Student: The target is a bacterial sulfurtransferase: MSTKNYLSKLADWSQDQALSIAAADAIELSADHIQVLDAARVFYDQYGFSPSMRPLCKTVAEHCGLEKGRSIYLLQLFPGSPAKLVARYAGLPKPKNCI

The starting binder is a nanobody: EVQLLESGGGLVQPGGSLRLSCAASGFTFDYGIMYWVRQAPGKGPEWVSTIELKSGKTYYADSVKGRFTISRDNSKNTLYLQMNSLRAEDTAVYYCAKLEEYDGWDDRAYRGQGTLVTVSS

A model of the two together, with the target as the first chain:
Amino acid sequence: MSTKNYLSKLADWSQDQALSIAAADAIELSADHIQVLDAARVFYDQYGFSPSMRPLCKTVAEHCGLEKGRSIYLLQLFPGSPAKLVARYAGLPKPKNCI
Amino acid sequence: EVQLLESGGGLVQPGGSLRLSCAASGFTFDYGIMYWVRQAPGKGPEWVSTIELKSGKTYYADSVKGRFTISRDNSKNTLYLQMNSLRAEDTAVYYCAKLEEYDGWDDRAYRGQGTLVTVSS
Repeated sequence: MSTKNYLSKLADWSQDQALSIAAADAIELSADHIQVLDAARVFYDQYGFSPSMRPLCKTVAEHCGLEKGRSIYLLQLFPGSPAKLVARYAGLPKPKNCI
Repeated sequence: EVQLLESGGGLVQPGGSLRLSCAASGFTFDYGIMYWVRQAPGKGPEWVSTIELKSGKTYYADSVKGRFTISRDNSKNTLYLQMNSLRAEDTAVYYCAKLEEYDGWDDRAYRGQGTLVTVSS
């Protein structure tokens, strides 16, 4: 199965860019944060939309470990709205508000 | 419509105690996650404590573990944060928040306007 390559349609992104965006929110990104951002970008590359909380937890579990794919862990790293902050720092569109 | 209203903040001396309340309306305390986040002046948000509404399991940031206790009273639809042994670095605006984890494509996050806690001599 080939990757859909949806990231190619977005502006360039880098870890330095993520660090700058998070610093404006007074958040210092660690390696653990970057792992989550990378997982979200892999998800977007395949599906063409930014993961909301449940898909985010699943993709983080797959790429980073089951214990990290929990909402409690993500709230510790990204206080407030983890799915929105992850998309913002990963250079992805804001996740849609759907039920 | 979901609404959260924090109260109980104020000025307290180091070593003192304070209990924050978060009156909730528009939902019942039967599922999802509620938590406290704080933001000191000029700093980013810091997660403080979480409770899973269904199981009652609780979690704490290392900075508050042993000093703070999250709890709830389902009959009053109210979340609490008991803060003991307060330190100057606990000075912040405290927000209660709810994260819904429904089956679906979206997680909603709701947050109140906050209540100020100042720990000062």

How does it sit on the target?

Tutor: The binder's framework residues Val37, Pro45 and Trp47 gather around target Pro79, while its Ile33, Thr50 and Tyr59 meet Ile72 on a target helix. Its CDR3 loop lies against target Ser52, Met53 and Arg54 and also reaches Ser81 and Asn97. All structures and binding effects here are computed, and none has been checked by experiment.

Student: What does aspartate in place of the binder's Arg108 do?

Tutor: It is predicted to be harmless, without a gain, so the parent sequence, meaning the best design so far, stays unchanged. This CDR3 arginine has no stable contact with the target, and aspartate only grazes target Ser81. The salt bridge from binder Asp103 to target Arg54 disappears at no evident net cost.

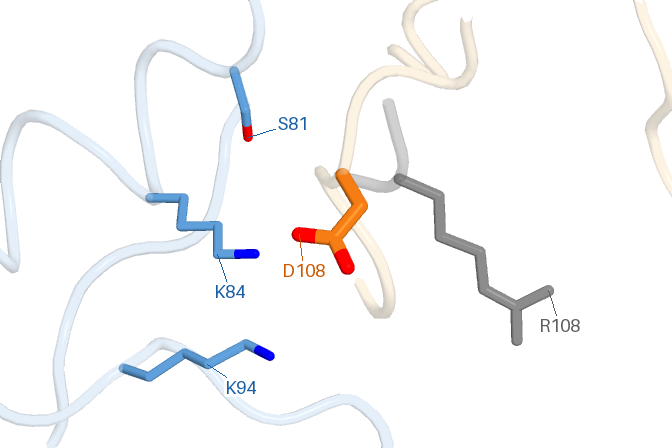
Aspartate (orange) in place of Arg108 (gray), with target Ser81, Lys84 and Lys94 in blue and the old binder overlaid on the new pose. Here and below, any dashes link polar atoms that lie close in one sampled model; the text goes by what most predictions agree on, which may be fewer bonds.

Student: And phenylalanine in place of Tyr59, in CDR2?

Tutor: Predicted affinity is about the same, and tyrosine stays. Either ring rests on target Ile72, which suggests that the hydroxyl adds little.

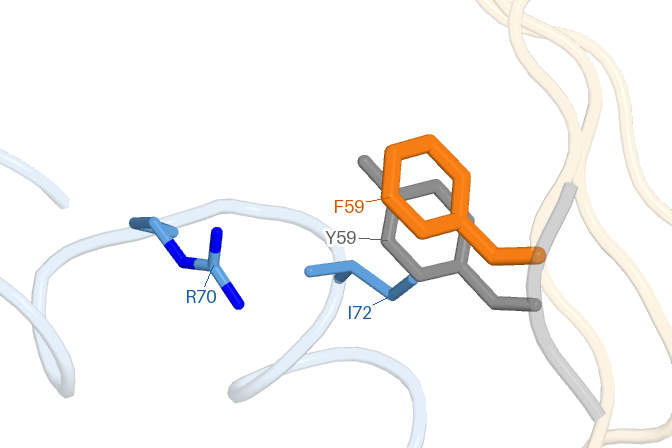
Phenylalanine in place of Tyr59, with target Arg70 and Ile72.

Student: What about tyrosine in place of Asp106, in CDR3?

Tutor: That is predicted to be neutral and is not kept. Both side chains lie against target Asn97, so trading a charge for a large ring finds no new partner.

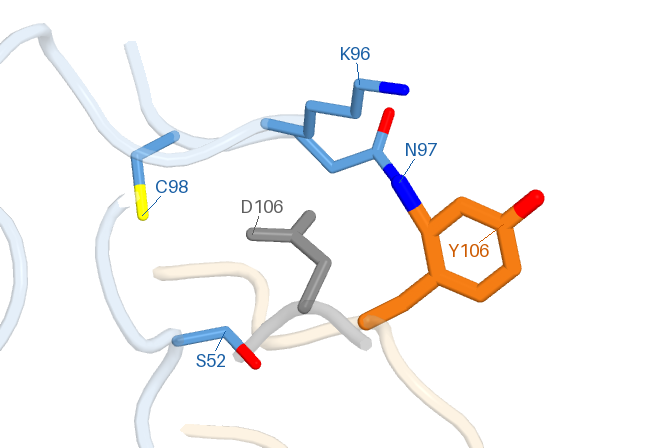
Tyrosine in place of Asp106, with target Ser52, Lys96, Asn97 and Cys98.

Student: Next door, how does phenylalanine in place of Asp107 fare?

Tutor: This mutant is predicted to bind worse and is set aside. Aspartate nestles against target Ser52 and Met53 and hydrogen-bonds to the backbone of Met53 and Arg54. A phenyl ring cannot form those bonds, which may explain the loss, although the mutant has no reliable placement on the target.

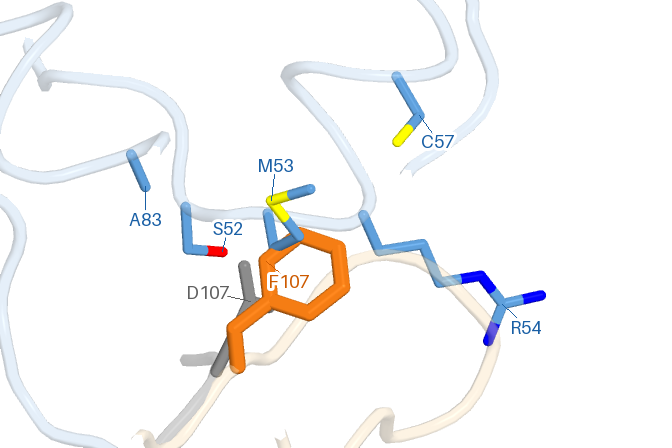
Phenylalanine in place of Asp107, overlaid on the earlier pose with target Ser52, Met53 and Arg54.

Student: What happens with serine in place of the binder's Glu52?

Tutor: Predicted affinity decreases, so glutamate stays. This CDR2 residue forms a salt bridge with target Arg70, and serine is probably too short to substitute, besides lacking the charge. How the mutant sits is uncertain.

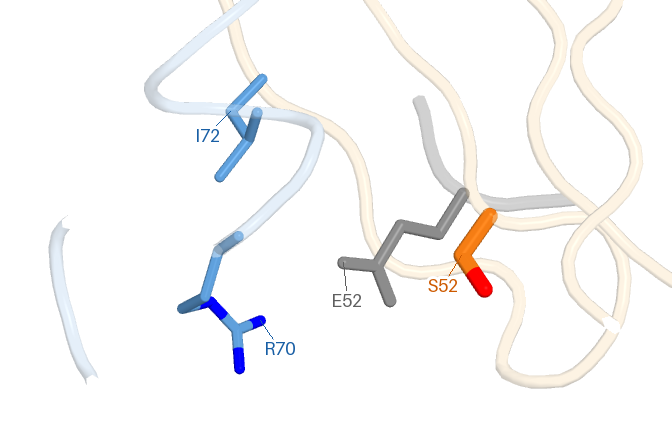
Serine in place of binder Glu52, with target Arg70 and Ile72.

Student: And tyrosine in place of Asp107?

Tutor: It is predicted to be harmful and is not adopted. No dependable binding arrangement emerges. Even with a hydroxyl, a bulky ring seems a poor substitute for a compact carboxylate bonding to the target backbone at Met53 and Arg54.

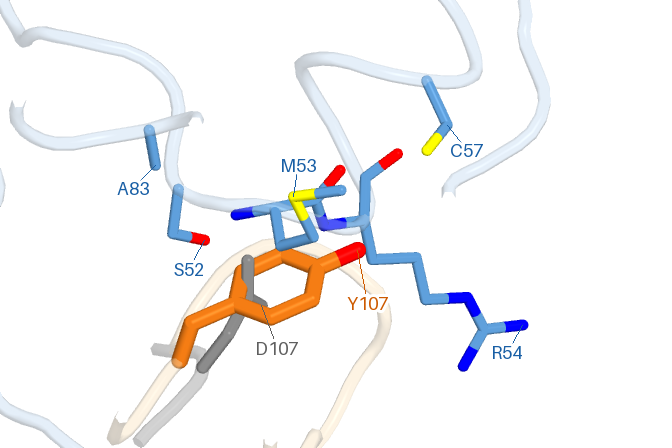
Tyrosine in place of Asp107, overlaid on the earlier pose with target Ser52, Met53 and Arg54.

Student: What does alanine in place of Thr50 do in CDR2?

Tutor: It gives a predicted gain and enters the parent sequence. Threonine presses against target Ile72, whereas alanine only brushes it. Elsewhere, binder Trp105 gains a backbone hydrogen bond to target Asn97, and binder Val37 leaves target Pro79. A smaller side chain may let the surfaces settle differently, but the local contact alone does not explain the gain.

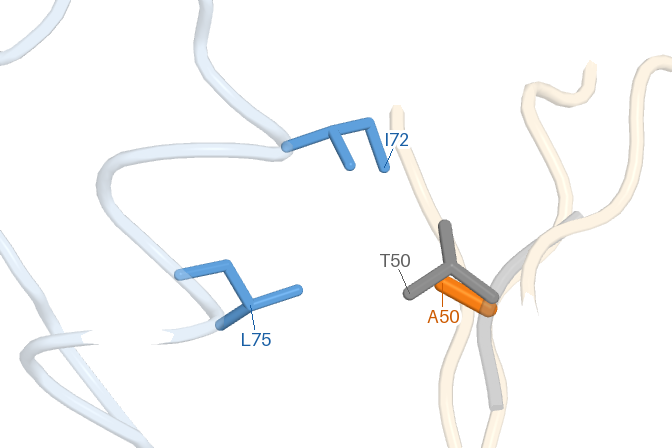
Alanine in place of Thr50, with target Ile72 and Leu75.

Student: How about aspartate in place of Tyr31, in CDR1?

Tutor: Predicted binding hardly changes, and tyrosine is retained. It only skims target Arg54, and aspartate finds no lasting contact despite its complementary charge. Binder Trp105 also loses its backbone bond to target Asn97, so that bond seems dispensable.

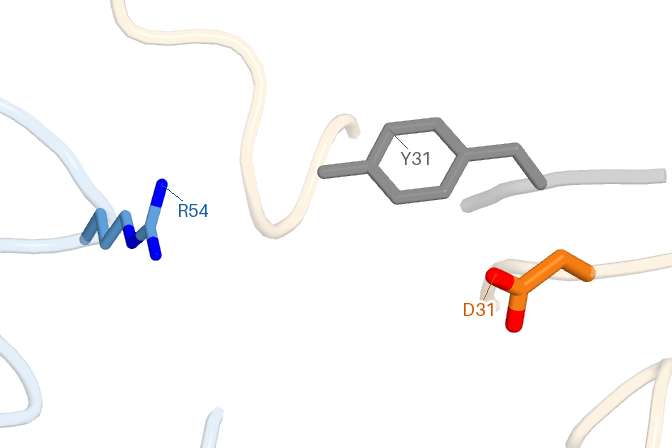
Aspartate in place of Tyr31, with target Arg54.

Student: And leucine in place of Tyr35?

Tutor: That mutant is expected to be a far weaker binder and is dropped. This CDR1 tyrosine leans on target Leu75 and hydrogen-bonds to the backbone of target Gly80. Leucine keeps the hydrophobic character but lacks the reach and the hydroxyl. Either could matter, and the mutant cannot be placed firmly enough to tell.

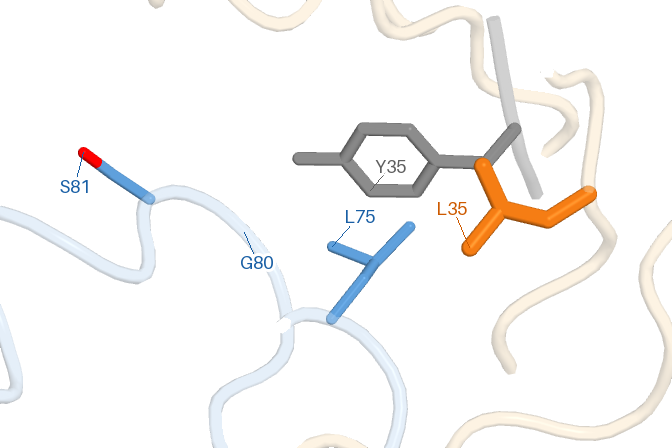
Leucine in place of Tyr35, with target Leu75, Gly80 and Ser81.

Student: What comes of alanine in place of Tyr59?

Tutor: A large predicted loss, so tyrosine stays. The mutant's position is unresolved, but a methyl group presumably cannot cover target Ile72 as the tyrosine and phenylalanine rings do.

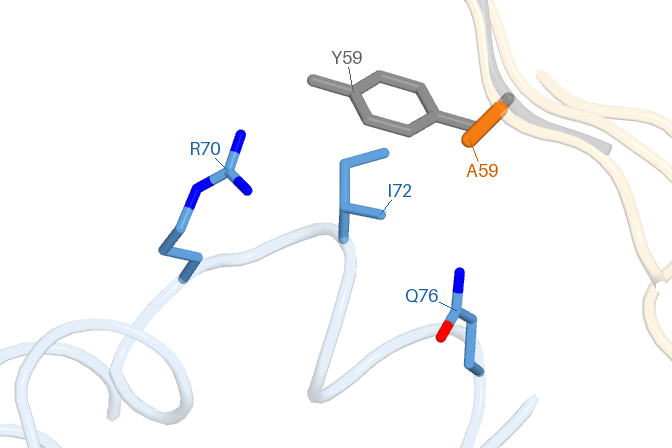
Alanine in place of Tyr59, overlaid on the earlier pose with target Arg70, Ile72 and Gln76.

Student: What about methionine in place of Asp107?

Tutor: It is predicted to bind worse, and aspartate remains. Methionine gives up the packing against target Ser52 and Met53 and the bond to the Met53 backbone, merely grazing target Asn97. Binder Trp105 loses its backbone bond to that asparagine too. Since a flexible chain falls short as the rings do, the site probably favors a small hydrogen-bond acceptor.

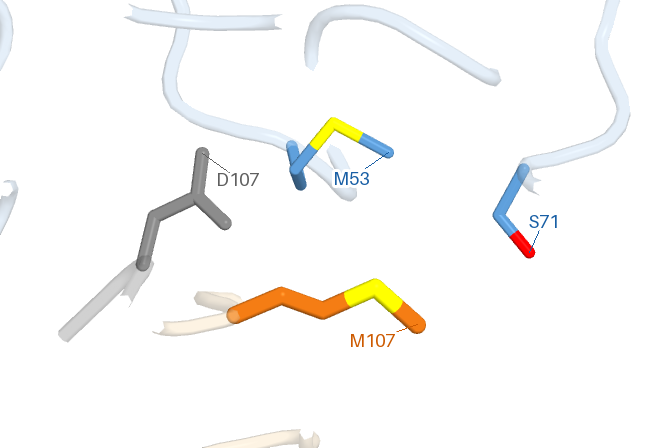
Methionine in place of Asp107, with target Met53 and Ser71 and the old binder overlaid on the new pose.

Student: How does tyrosine in place of Ala109, in CDR3, fare?

Tutor: Predicted affinity increases, and Tyr109 joins Ala50 in the parent sequence. Alanine touches target Ser81, while tyrosine covers both Gly80 and Ser81, and its backbone hydrogen-bonds to that of target Ile99. Binder Ile33, Val37 and Glu101 gain packing against target Leu75, Pro79 and Met53, respectively, although the bond from binder Trp105 to target Asn97 goes. Glycine leaves the target backbone exposed, plausibly offering a good seat for a flat ring.

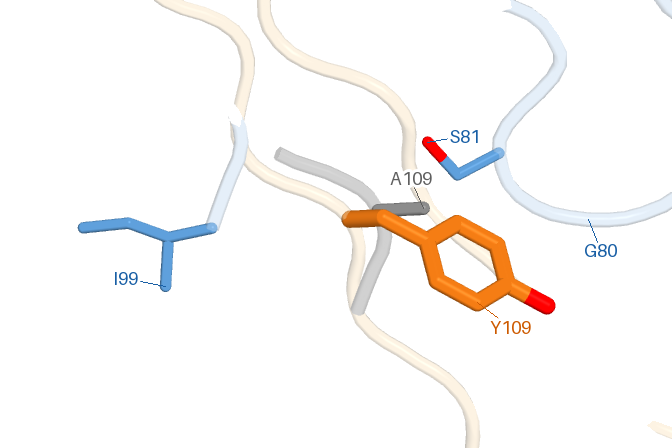
Tyrosine in place of Ala109, with target Gly80, Ser81 and Ile99.

Student: And methionine in place of Tyr59?

Tutor: It is predicted to be very harmful and is not kept. Methionine still meets target Ile72, so that contact alone does not explain the result. Binder Ile33 picks up target Ser71, but binder Val37 and Pro45 lose target Pro79 and Ile27, respectively. Perhaps a rigid aromatic ring here helps keep the wider interface aligned.

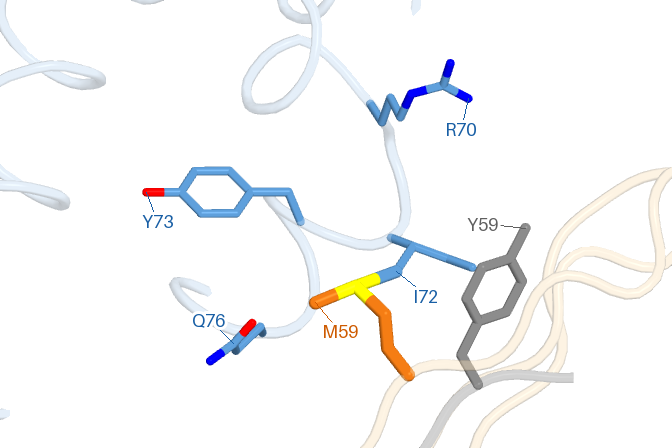
Methionine in place of Tyr59, with target Arg70, Ile72, Tyr73 and Gln76.

Student: What does serine in place of Gly104 do in CDR3?

Tutor: The mutant is predicted to bind about equally well, so glycine stays. Its backbone hydrogen bond to target Ser52 gives way to serine's light touch on target Arg54. Binder Tyr102 gains a backbone bond to that arginine, while binder Asp106 loses its hydrogen bond to target Asn97. These changes may simply cancel.

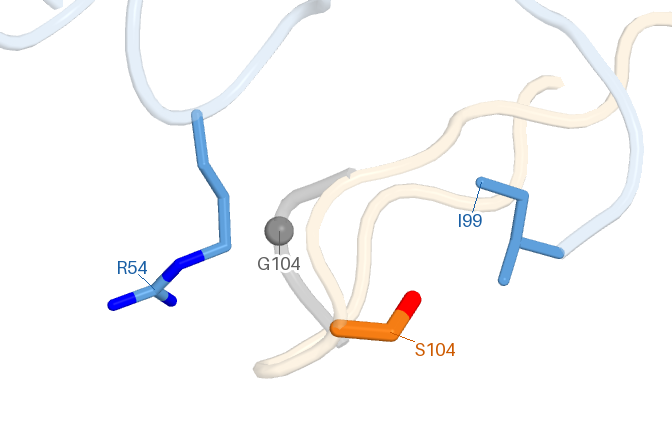
Serine in place of Gly104, with target Arg54 and Ile99.

Student: What about glutamate in place of Ile33, in CDR1?

Tutor: That is a predicted loss, and isoleucine is retained. Packing against target Leu75 is exchanged for a hydrogen bond to target Ser71, but binder Glu101 loses its own bond to that serine. Binder Val37 also leaves target Pro79, while binder Arg108 reaches target Ile99. The mutation seems to sacrifice hydrophobic contact for a polar partner that is already served.

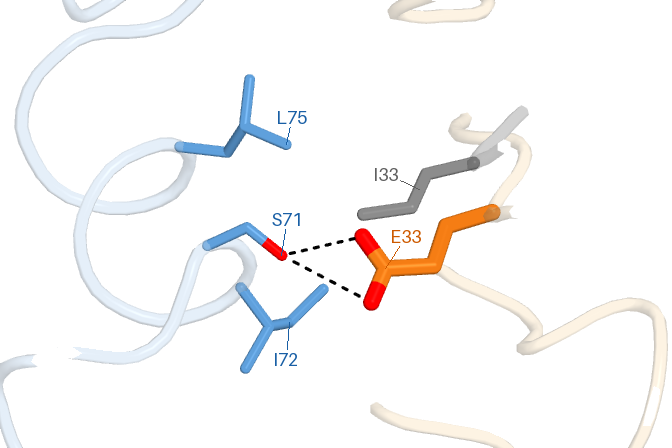
Glutamate in place of Ile33, with target Ser71, Ile72 and Leu75.

Student: And glycine in place of Asp106?

Tutor: It is predicted to be helpful and becomes part of the parent sequence. Aspartate rests against target Asn97 and hydrogen-bonds to it, whereas glycine only brushes target Ser52, Asn97 and Cys98. The new contacts lie elsewhere: binder Tyr31 and the backbone of binder Glu101 hydrogen-bond to target Arg54, and binder Arg108 settles against target Ile99. Glycine permits backbone shapes that other residues resist, which may let CDR3 fit more closely.

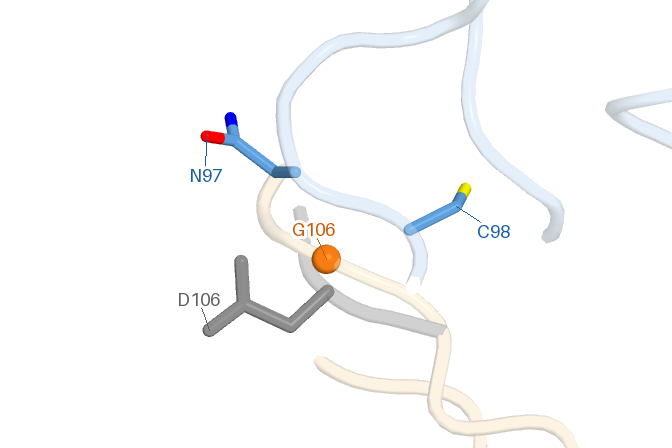
Glycine in place of Asp106, with target Asn97 and Cys98.

Student: What happens with leucine in place of Tyr109?

Tutor: Predicted affinity decreases sharply, so tyrosine stays. Leucine touches target Ile99 but loses the backbone bond to it and the cover over target Gly80 and Ser81. The binder shifts, bringing its Ile33 and Leu99 onto target Ser71 and its Trp105 onto target Cys57. Meanwhile its Tyr31, Val37 and Pro45 part from target Arg54, Pro79 and Ile27, respectively. Hydrophobicity alone apparently cannot replace the ring.

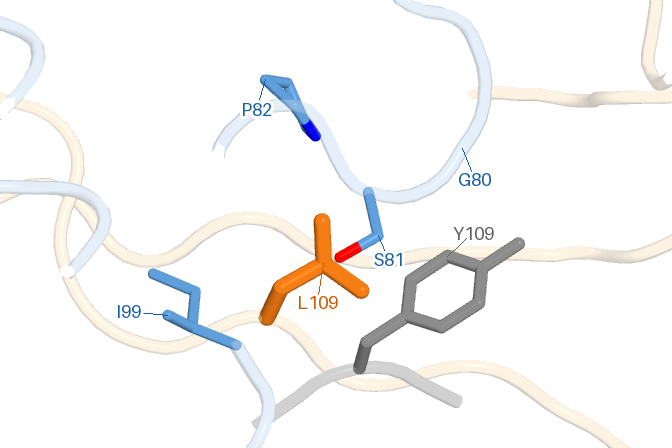
Leucine in place of Tyr109, with target Gly80, Ser81, Pro82 and Ile99.

Student: And aspartate in place of Tyr109?

Tutor: This mutant is expected to be a much weaker binder and is discarded. Aspartate holds none of tyrosine's contacts with target Gly80, Ser81 and Ile99. Binder Leu99 gains target Pro82, but binder Tyr31, Ile33 and Val37 lose target Arg54, Leu75 and Pro79, respectively. A short, charged group probably prefers water to this patch.

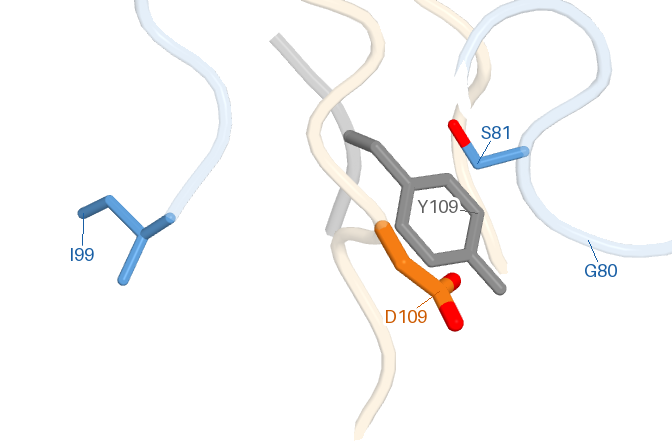
Aspartate in place of Tyr109, with target Gly80, Ser81 and Ile99.

Student: Which design comes out best overall?

Tutor: The one carrying Ala50, Gly106 and Tyr109: EVQLLESGGGLVQPGGSLRLSCAASGFTFDYGIMYWVRQAPGKGPEWVSAIELKSGKTYYADSVKGRFTISRDNSKNTLYLQMNSLRAEDTAVYYCAKLEEYDGWGDRYYRGQGTLVTVSS

It is predicted to bind far better than the starting design, and its interface is modelled with confidence.

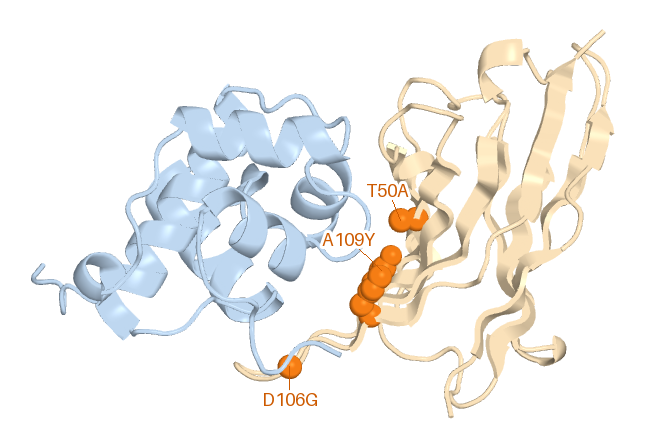
The whole final complex, with the target in pale blue, the binder in pale orange and the side chains that differ from the start as orange spheres.

Student: So what does this target want from a binder?

Tutor: The predictions favor aromatic rings on the binder: tyrosine or phenylalanine at position 59 against target Ile72, Tyr35 by target Leu75 and Gly80, and Tyr109 over target Gly80 and Ser81. They also favor hydrophobic Ile33 against the target helix and compact Asp107 bonding to the backbone of target Met53. Binder Glu52 is preferred to serine, although its starting salt bridge is not among the final contacts. The framework packing around target Pro79 looks worth preserving, though no mutation probes it directly.

Small residues are favored at binder positions 50 and 106, possibly because they let their neighbors fit. The changes to avoid, by these predictions, are trading those rings for nonaromatic side chains, putting glutamate at position 33, and placing a large, mostly hydrophobic residue at 107.